Engineer: The target is TonB, an energy transducer from Cytophagales. Its site is a set of strands with neighbouring loops and part of a helix, and our design is a 64-residue minibinder.

Target sequence: MKHYAFLFVMLMISCCRSAHAQQATVKVEIQDSTSRANRPVFTVTELPPEFPGGMRRLDGYITKNLRYPEAARKTGLEGRVFVSFIVTEQGKIEDAHVLKNLDPELDAEALRLIKSMPTWTPAKQAGQPVACRYNLPVNFRINR

Starting binder: QDDEDEEEDEEAYELFKMLLEEFRRQNGGDDGLSREEKRLFLRQFHQQFRVNDKLYEKLKKVLQ

This is the structural model for those sequences.
């Protein structure tokens, strides 16, 4: 029921950002999720989401858990894979995908790494936990 | 070393443009972003992508 109302609103909004059109309705329609009908995914927030224990611990997690694919290591393939994902109101990771593909095996490993993360501290907006999209570079460098 | 830094800066700059365009589209177009939304977007990009100060100043000017 409410999802069809969002489709109707979407048809009306292409030029109406200054007219207080509901940006949230566009995001919810794209998500196609009943659990998010009234809880939008933010792109920017007053308080960003954080890895548990702080962002320095995120660096440690990546260093410890990243598995360099053997074929890529043997050919010396390096680069950055950029993963986009949602940190939910509960700190869970959802909708992880690669923004710019580098290599199928490196992309797959970056996604595995992101999906295996512990619960984050959610973003906050107006004092409330909110779902927020986060973008994370995963570096593949051969150091030794 | 300068070549690697320049290549990484170009990569980050292209992603900045792509992500900014997506953000504008979600918020009804270019003229719809408030000064506060621009400030928050830039802060988050700086933090997420850990761009150097030189690139950060360039990005600030692009949002003006």
């Amino acid at each position: 029921m409410k999802h069809y109302a969002f489709l109707f609103v979407m048809l009306m909004i292409s030029c109406c950002r200054s007219a207080h059109a509901q940006q949230a309705t566009v995001k919810v329609e794209i998500q196609d999720s009943t659990s998010r009908a009234n809880r939008p995914v933010f792109t920017v927030t007053e308080l960003p989401p954080e890895f548990p224990g702080g962002m320095r611990r995120l660096d440690g997690y990546i260093t410890k858990n990243l598995r360099y694919p053997e074929a890529a290591r043997k050919t010396g393939l390096e680069g950055r894979v950029f993963v986009s994902f949602i940190v939910t109101e509960q700190g869970k990771i959802e909708d992880a995908h690669v923004l710019k593909n580098l290599d199928p095996e490196l992309d797959a490993e970056a996604l595995r790494l992101i999906k295996s993360m512990p619960t984050w501290t959610p973003a906050k907006q107006a004092g409330q936990p909110v779902a927020c999209r986060y973008n994370l570079p995963v570096n593949f460098r051969i150091n030794r | 070393q300068d070549d690697e830094d320049e290549e990484e800066d170009e990569e980050a700059y292209e992603l900045f443009k792509m992500l900014l365009e997506e953000f504008r589209r979600q918020n009804g177009g270019d003229d719809g972003l408030s000064r506060e939304e621009k400030r928050l977007f830039l802060r988050q990009f700086h933090q997420q992508f850990r761009v150097n100060d030189k690139l950060y100043e360039k990005l600030k000017k692009v949002l003006q």

Analyst: Every structure here is modelled, and every verdict on binding is a prediction drawn from that model, not a measurement. The binder's first helix runs past target R80, F82 and L99, and its second past target Y134 and N135. Both meet target T43 and V44.

Engineer: What happens with A12S in the first helix and Q47Y in the second?

Analyst: A predicted gain, so this mutant becomes the working design. A12 only grazes target R80, whereas serine hydrogen-bonds to it. Q47 has no stable partner, but tyrosine's ring rests against target M55 and Y134. The pose shifts, bringing binder F49 onto target P137 and binder R50 onto target M55. Neither substitution can take sole credit.

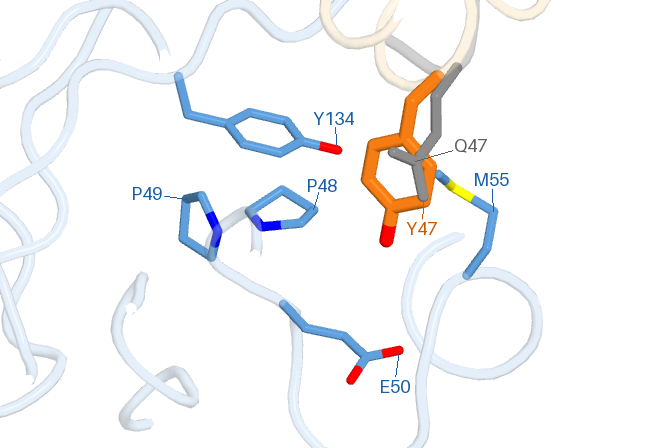
Q47Y near target M55 and Y134, with the old side chain gray, the new one orange and target residues blue. In every panel, a dashed line is a polar contact in that particular model; a bond that most other predictions lack is treated as absent in the text.

Engineer: And Y47K, with R50G in the loop after the second helix?

Analyst: That brings a large predicted loss. Lysine gives up the ring's packing, and glycine loses both target M55 and a salt bridge to target D59. The binder shifts, and its Q48 loses a hydrogen bond to the backbone of target N135. Uncovering this patch probably contributes.

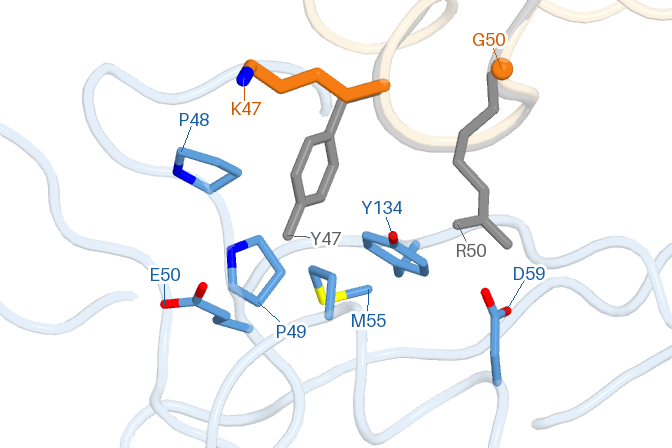
Y47K and R50G near target M55, D59 and Y134.

Engineer: Suppose R50G comes with R43K, in the second helix.

Analyst: The prediction is a loss. Binder R43 hydrogen-bonds to the backbone of target T45 and E46, while lysine, lacking arginine's forked head, holds neither. The R50 contacts vanish again and the pose moves, so either substitution could be responsible.

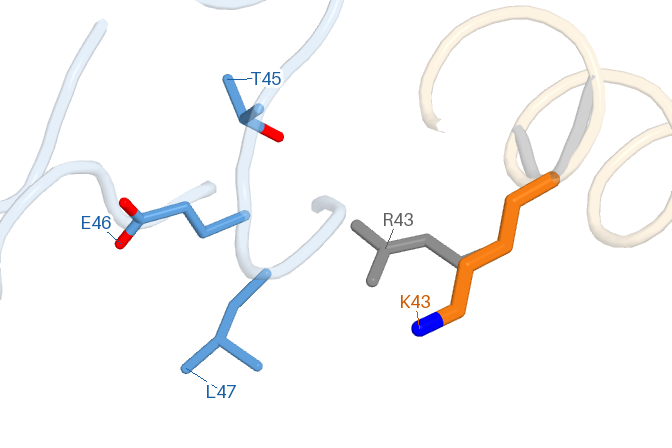
R43K beside target T45 and E46.

Engineer: How about E11N in the first helix and Q48R in the second?

Analyst: A large predicted loss. In the working design, E11 forms a salt bridge with target R80 and touches target F82, while Q48 lies against target Y134 and hydrogen-bonds to target N135. The mutant cannot be placed reliably, so its contacts are unknown.

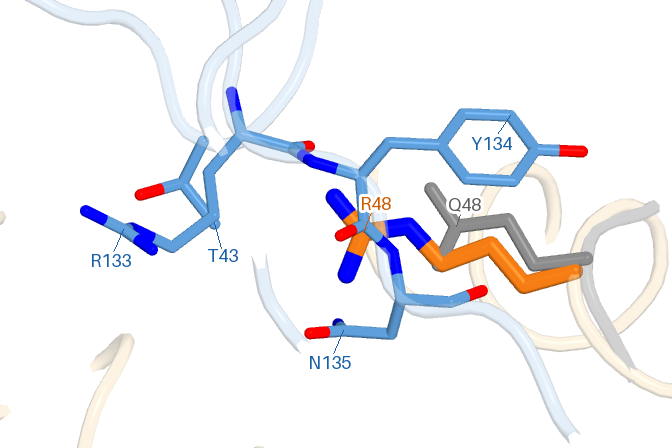
Q48R, overlaid on the working design's pose, near target Y134 and N135.

Engineer: What about E11T, with D31P in the loop between those helices?

Analyst: Here too the predicted loss is large. Threonine still touches target F82 but drops the salt bridge to target R80, and binder F49 leaves target P137. Position 31 has no lasting contact either way. The missing charge is a plausible cause, though proline could also strain the loop.

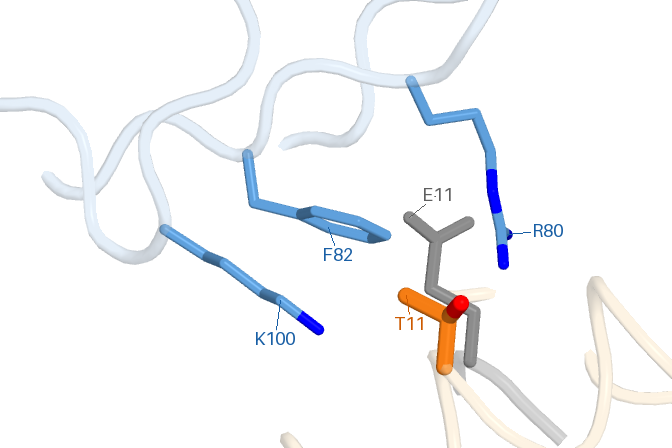
E11T near target R80, F82 and K100.

Engineer: What does S12R do alone?

Analyst: It causes a large predicted loss. Serine's hydrogen bond to target R80 gives way to a positive charge beside that arginine, which suggests repulsion. Binder E8 also loses its backbone hydrogen bond to target R80, and binder F49 slips off target P137.

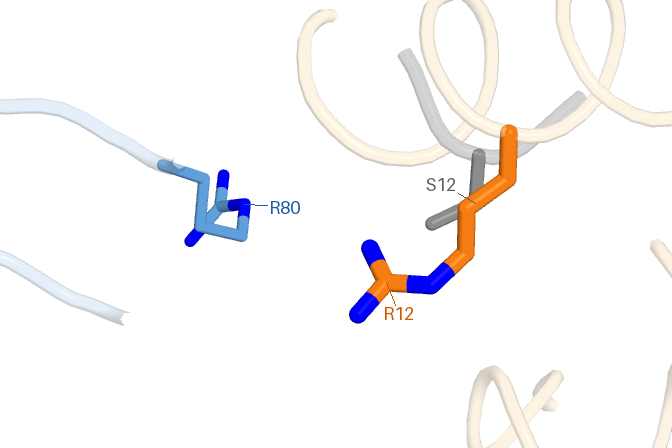
S12R beside target R80.

Engineer: And L19V, in the first helix?

Analyst: A large loss is predicted. Leucine reaches target L99, while the shorter valine only brushes target N135. The pose shifts, and binder F49 loses target P137, although binder E11 gains a salt bridge to target K100. Leucine's reach seems to help seat the helix.

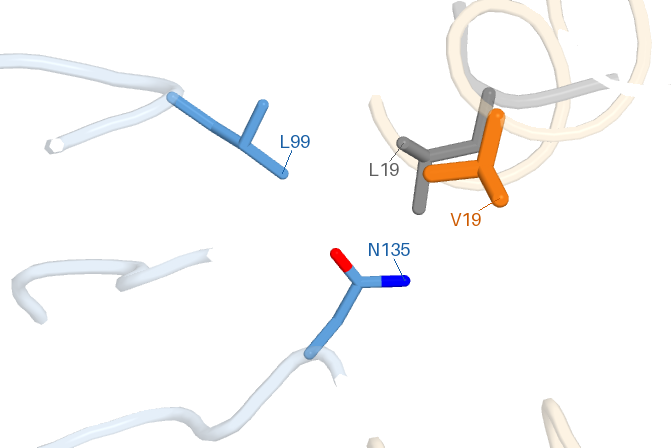
L19V near target L99 and N135.

Engineer: How does E11Y fare with E37Q, in the second helix?

Analyst: It shows a large predicted loss. No trustworthy pose emerges, so the new contacts cannot be described. Binder E37 has no regular partner to lose, which casts suspicion on replacing the acid that pairs with target R80 with a bulky, neutral ring.

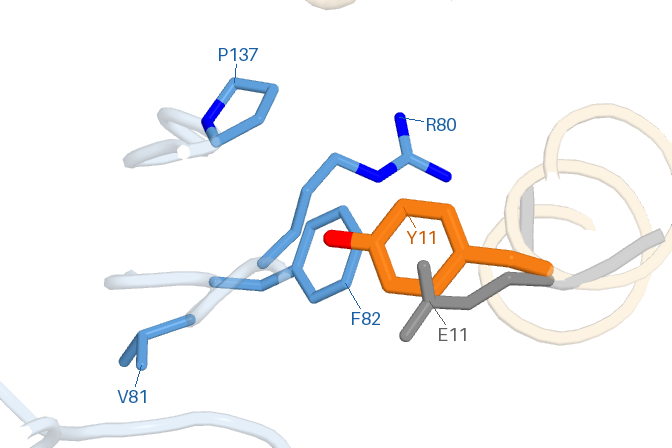
E11Y, overlaid on the working design's pose, near target R80 and F82.

Engineer: Take E8R in the first helix and L40Y in the second.

Analyst: Together they give a predicted loss. Position 8 keeps its backbone hydrogen bond, but trades a salt bridge with target R141 for a positive charge near target R80 and R141. Tyrosine keeps leucine's packing against target V44 and adds target E46. Repulsion is the likelier cause, though it is not isolated.

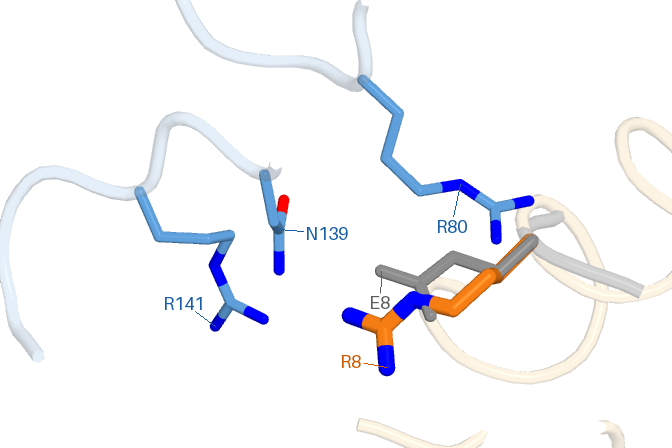
E8R near target R80 and R141.

Engineer: What about L15V, in the first helix?

Analyst: This is a predicted gain, and it joins A12S and Q47Y in the working design. Leucine touches target F82 and L99; valine keeps only the former, while binder L19 gains target N135. The smaller side chain may let its neighbours settle, but the contacts don't fully explain the gain.

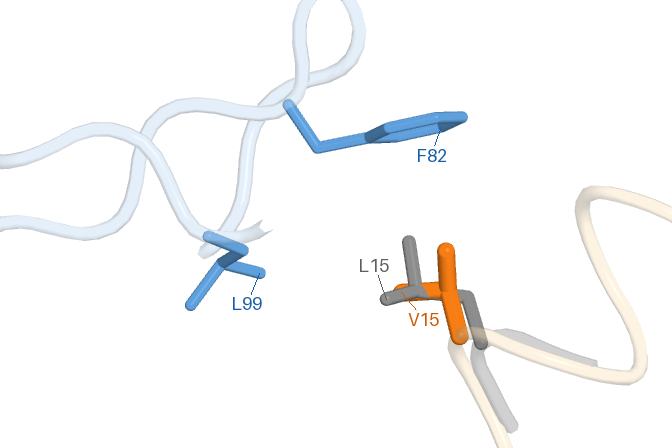
L15V beside target F82 and L99.

Engineer: And E21R in the first helix with F49I in the second?

Analyst: Predicted binding is essentially unchanged, so neither is kept. Position 21 engages nothing in either form. Isoleucine retains phenylalanine's packing against target F82 and P137, though not N135, and binder Y47 and Q48 pick up contacts. Another sizeable hydrophobic residue appears acceptable here.

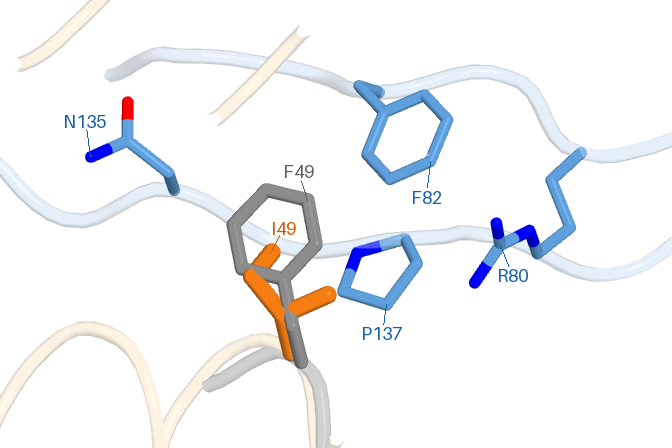
F49I near target F82 and P137, with the earlier binder overlaid on the new pose.

Engineer: What comes of F23Y, in the first helix?

Analyst: A predicted loss. Both rings lie against target T43 and V44, and binder Q48 even gains a hydrogen bond, so the contacts offer no explanation. Perhaps the added hydroxyl is costly to bury.

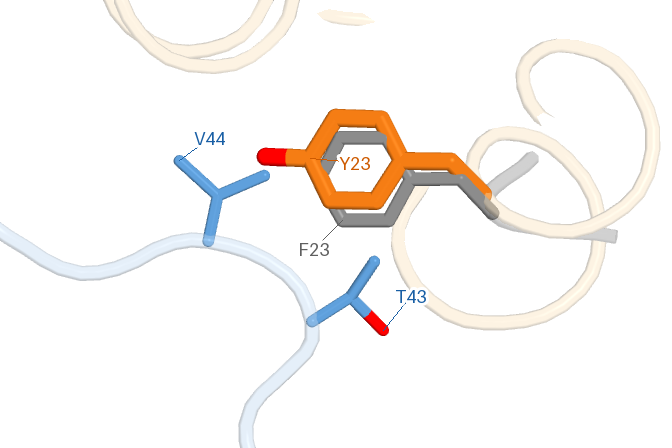
F23Y beside target T43 and V44.

Engineer: How about E8I with Q48E?

Analyst: The prediction stays about level, and the working design stands. Isoleucine lets go of target R80, but binder D9 forms a salbridge-forming partnership with it instead. Glutamate preserves glutamine's contacts with target Y134 and N135 and adds a hydrogen bond to the latter, while binder Y47 gains target P48 and Y134. These changes may offset one another.

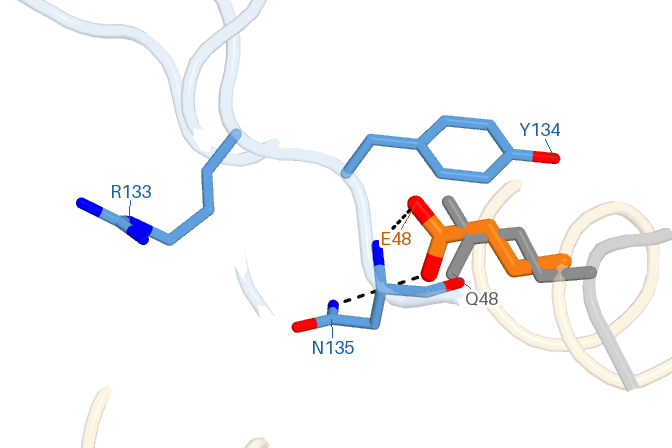
Q48E near target R133, Y134 and N135.

Engineer: And E11N paired with F49Q?

Analyst: That mutant suffers a large predicted loss. Asparagine leaves target R80 and F82 for target K100. Glutamine still meets target F82 and P137 and bonds to the backbone of target N135, but puts a polar group on a greasy patch. Binder E8, L40 and R43 also lose contacts. Every mutant lacking E11 has fared badly, though always with a second substitution.

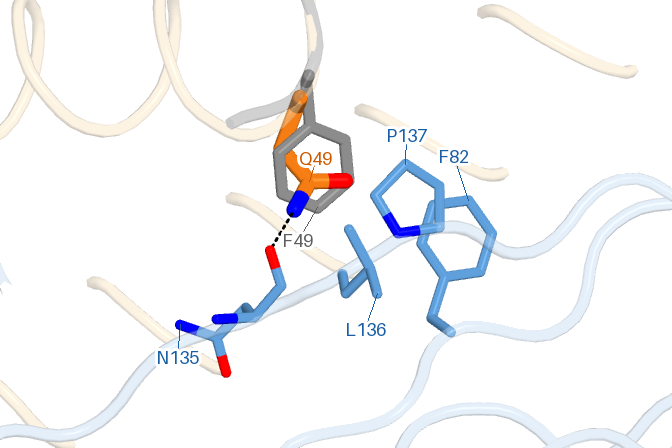
F49Q near target F82, N135 and P137.

Engineer: What if R50G accompanies E36R, in the second helix?

Analyst: The result is a predicted loss. Position 36, previously unengaged, gains a salt bridge to target E46, but glycine abandons target M55 and D59 and the pose shifts. The new bridge apparently cannot replace what binder R50 supplies.

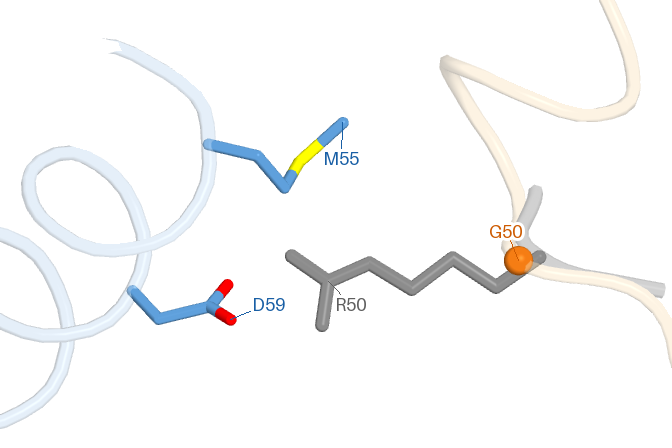
R50G near target M55 and D59.

Engineer: And F49S by itself?

Analyst: It yields a predicted loss. Phenylalanine covers target F82, N135 and P137, whereas serine only skims the area, and binder Q48 stops packing against target N135. This suggests the position needs hydrophobic bulk.

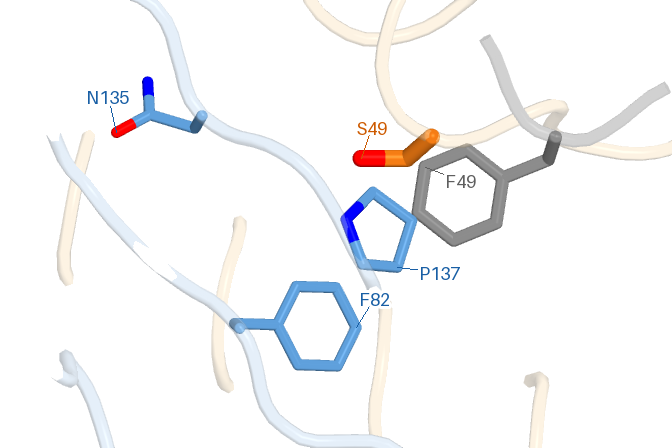
F49S near target F82, N135 and P137.

Engineer: What does Q26E do, in the first helix?

Analyst: It makes no real predicted difference and is not carried forward. Glutamine's hydrogen bond to target T43 fades to a glancing touch, so that bond probably contributes little.

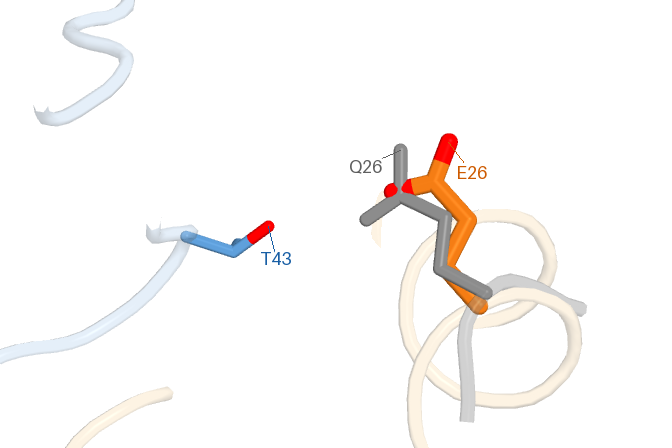
Q26E beside target T43.

Engineer: How about L19F with Q48P?

Analyst: A large predicted loss follows. Phenylalanine leaves target L99 and lies against target T43, R133 and N135. Proline keeps target Y134 but loses the hydrogen bond to the backbone of target N135, and binder R50 comes off target M55. Proline may distort the helix, though the larger ring could share the blame.

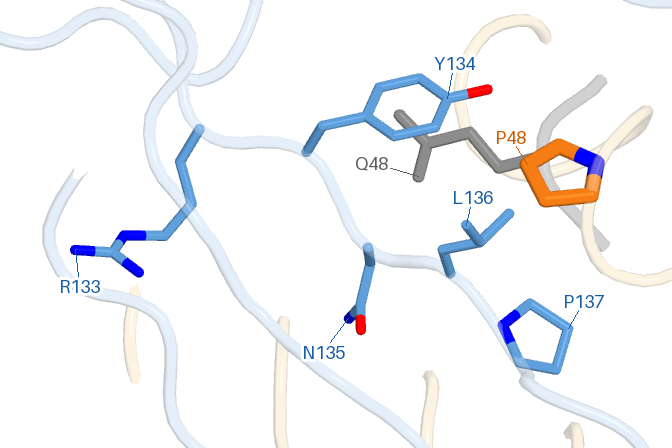
Q48P near target Y134 and N135.

Engineer: Which design is best overall?

Analyst: The one carrying A12S, L15V and Q47Y, a large predicted gain over the start, with a confidently modelled interface.

Final binder: QDDEDEEEDEESYEVFKMLLEEFRRQNGGDDGLSREEKRLFLRQFHYQFRVNDKLYEKLKKVLQ

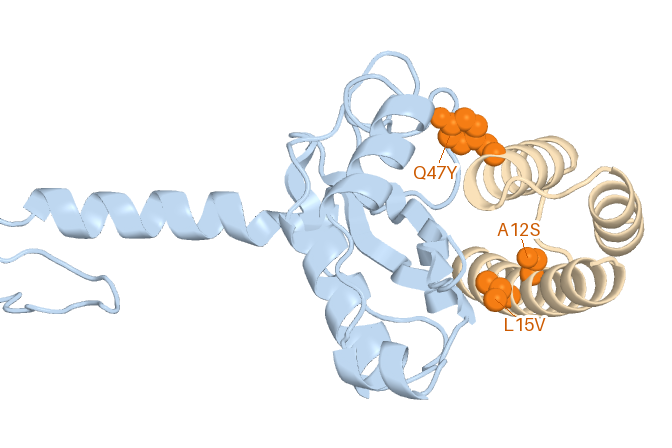
The final complex, with the target pale blue, the binder pale orange and the side chains from A12S, L15V and Q47Y as orange spheres.

Engineer: So what does this target want from a binder?

Analyst: Around target R80 and R141, the predictions favor acidic or small polar partners, notably binder E11 and S12. Across target F82, L99 and P137, they favor hydrophobic side chains of fitting size: valine at binder position 15, leucine at 19, and phenylalanine or perhaps isoleucine at 49. Against target T43 and V44, they prefer phenylalanine to tyrosine at binder position 23.

Paired substitutions, which are less conclusive, support binder R43 for bonding to the target's loop backbone, Y47 against target M55, glutamine or glutamate at 48 for target N135, and R50 for target D59. The predictions argue against arginine at binder positions 8 and 12, removing the acid at 11, shortening 19, proline at 48, serine at 49 and glycine at 50.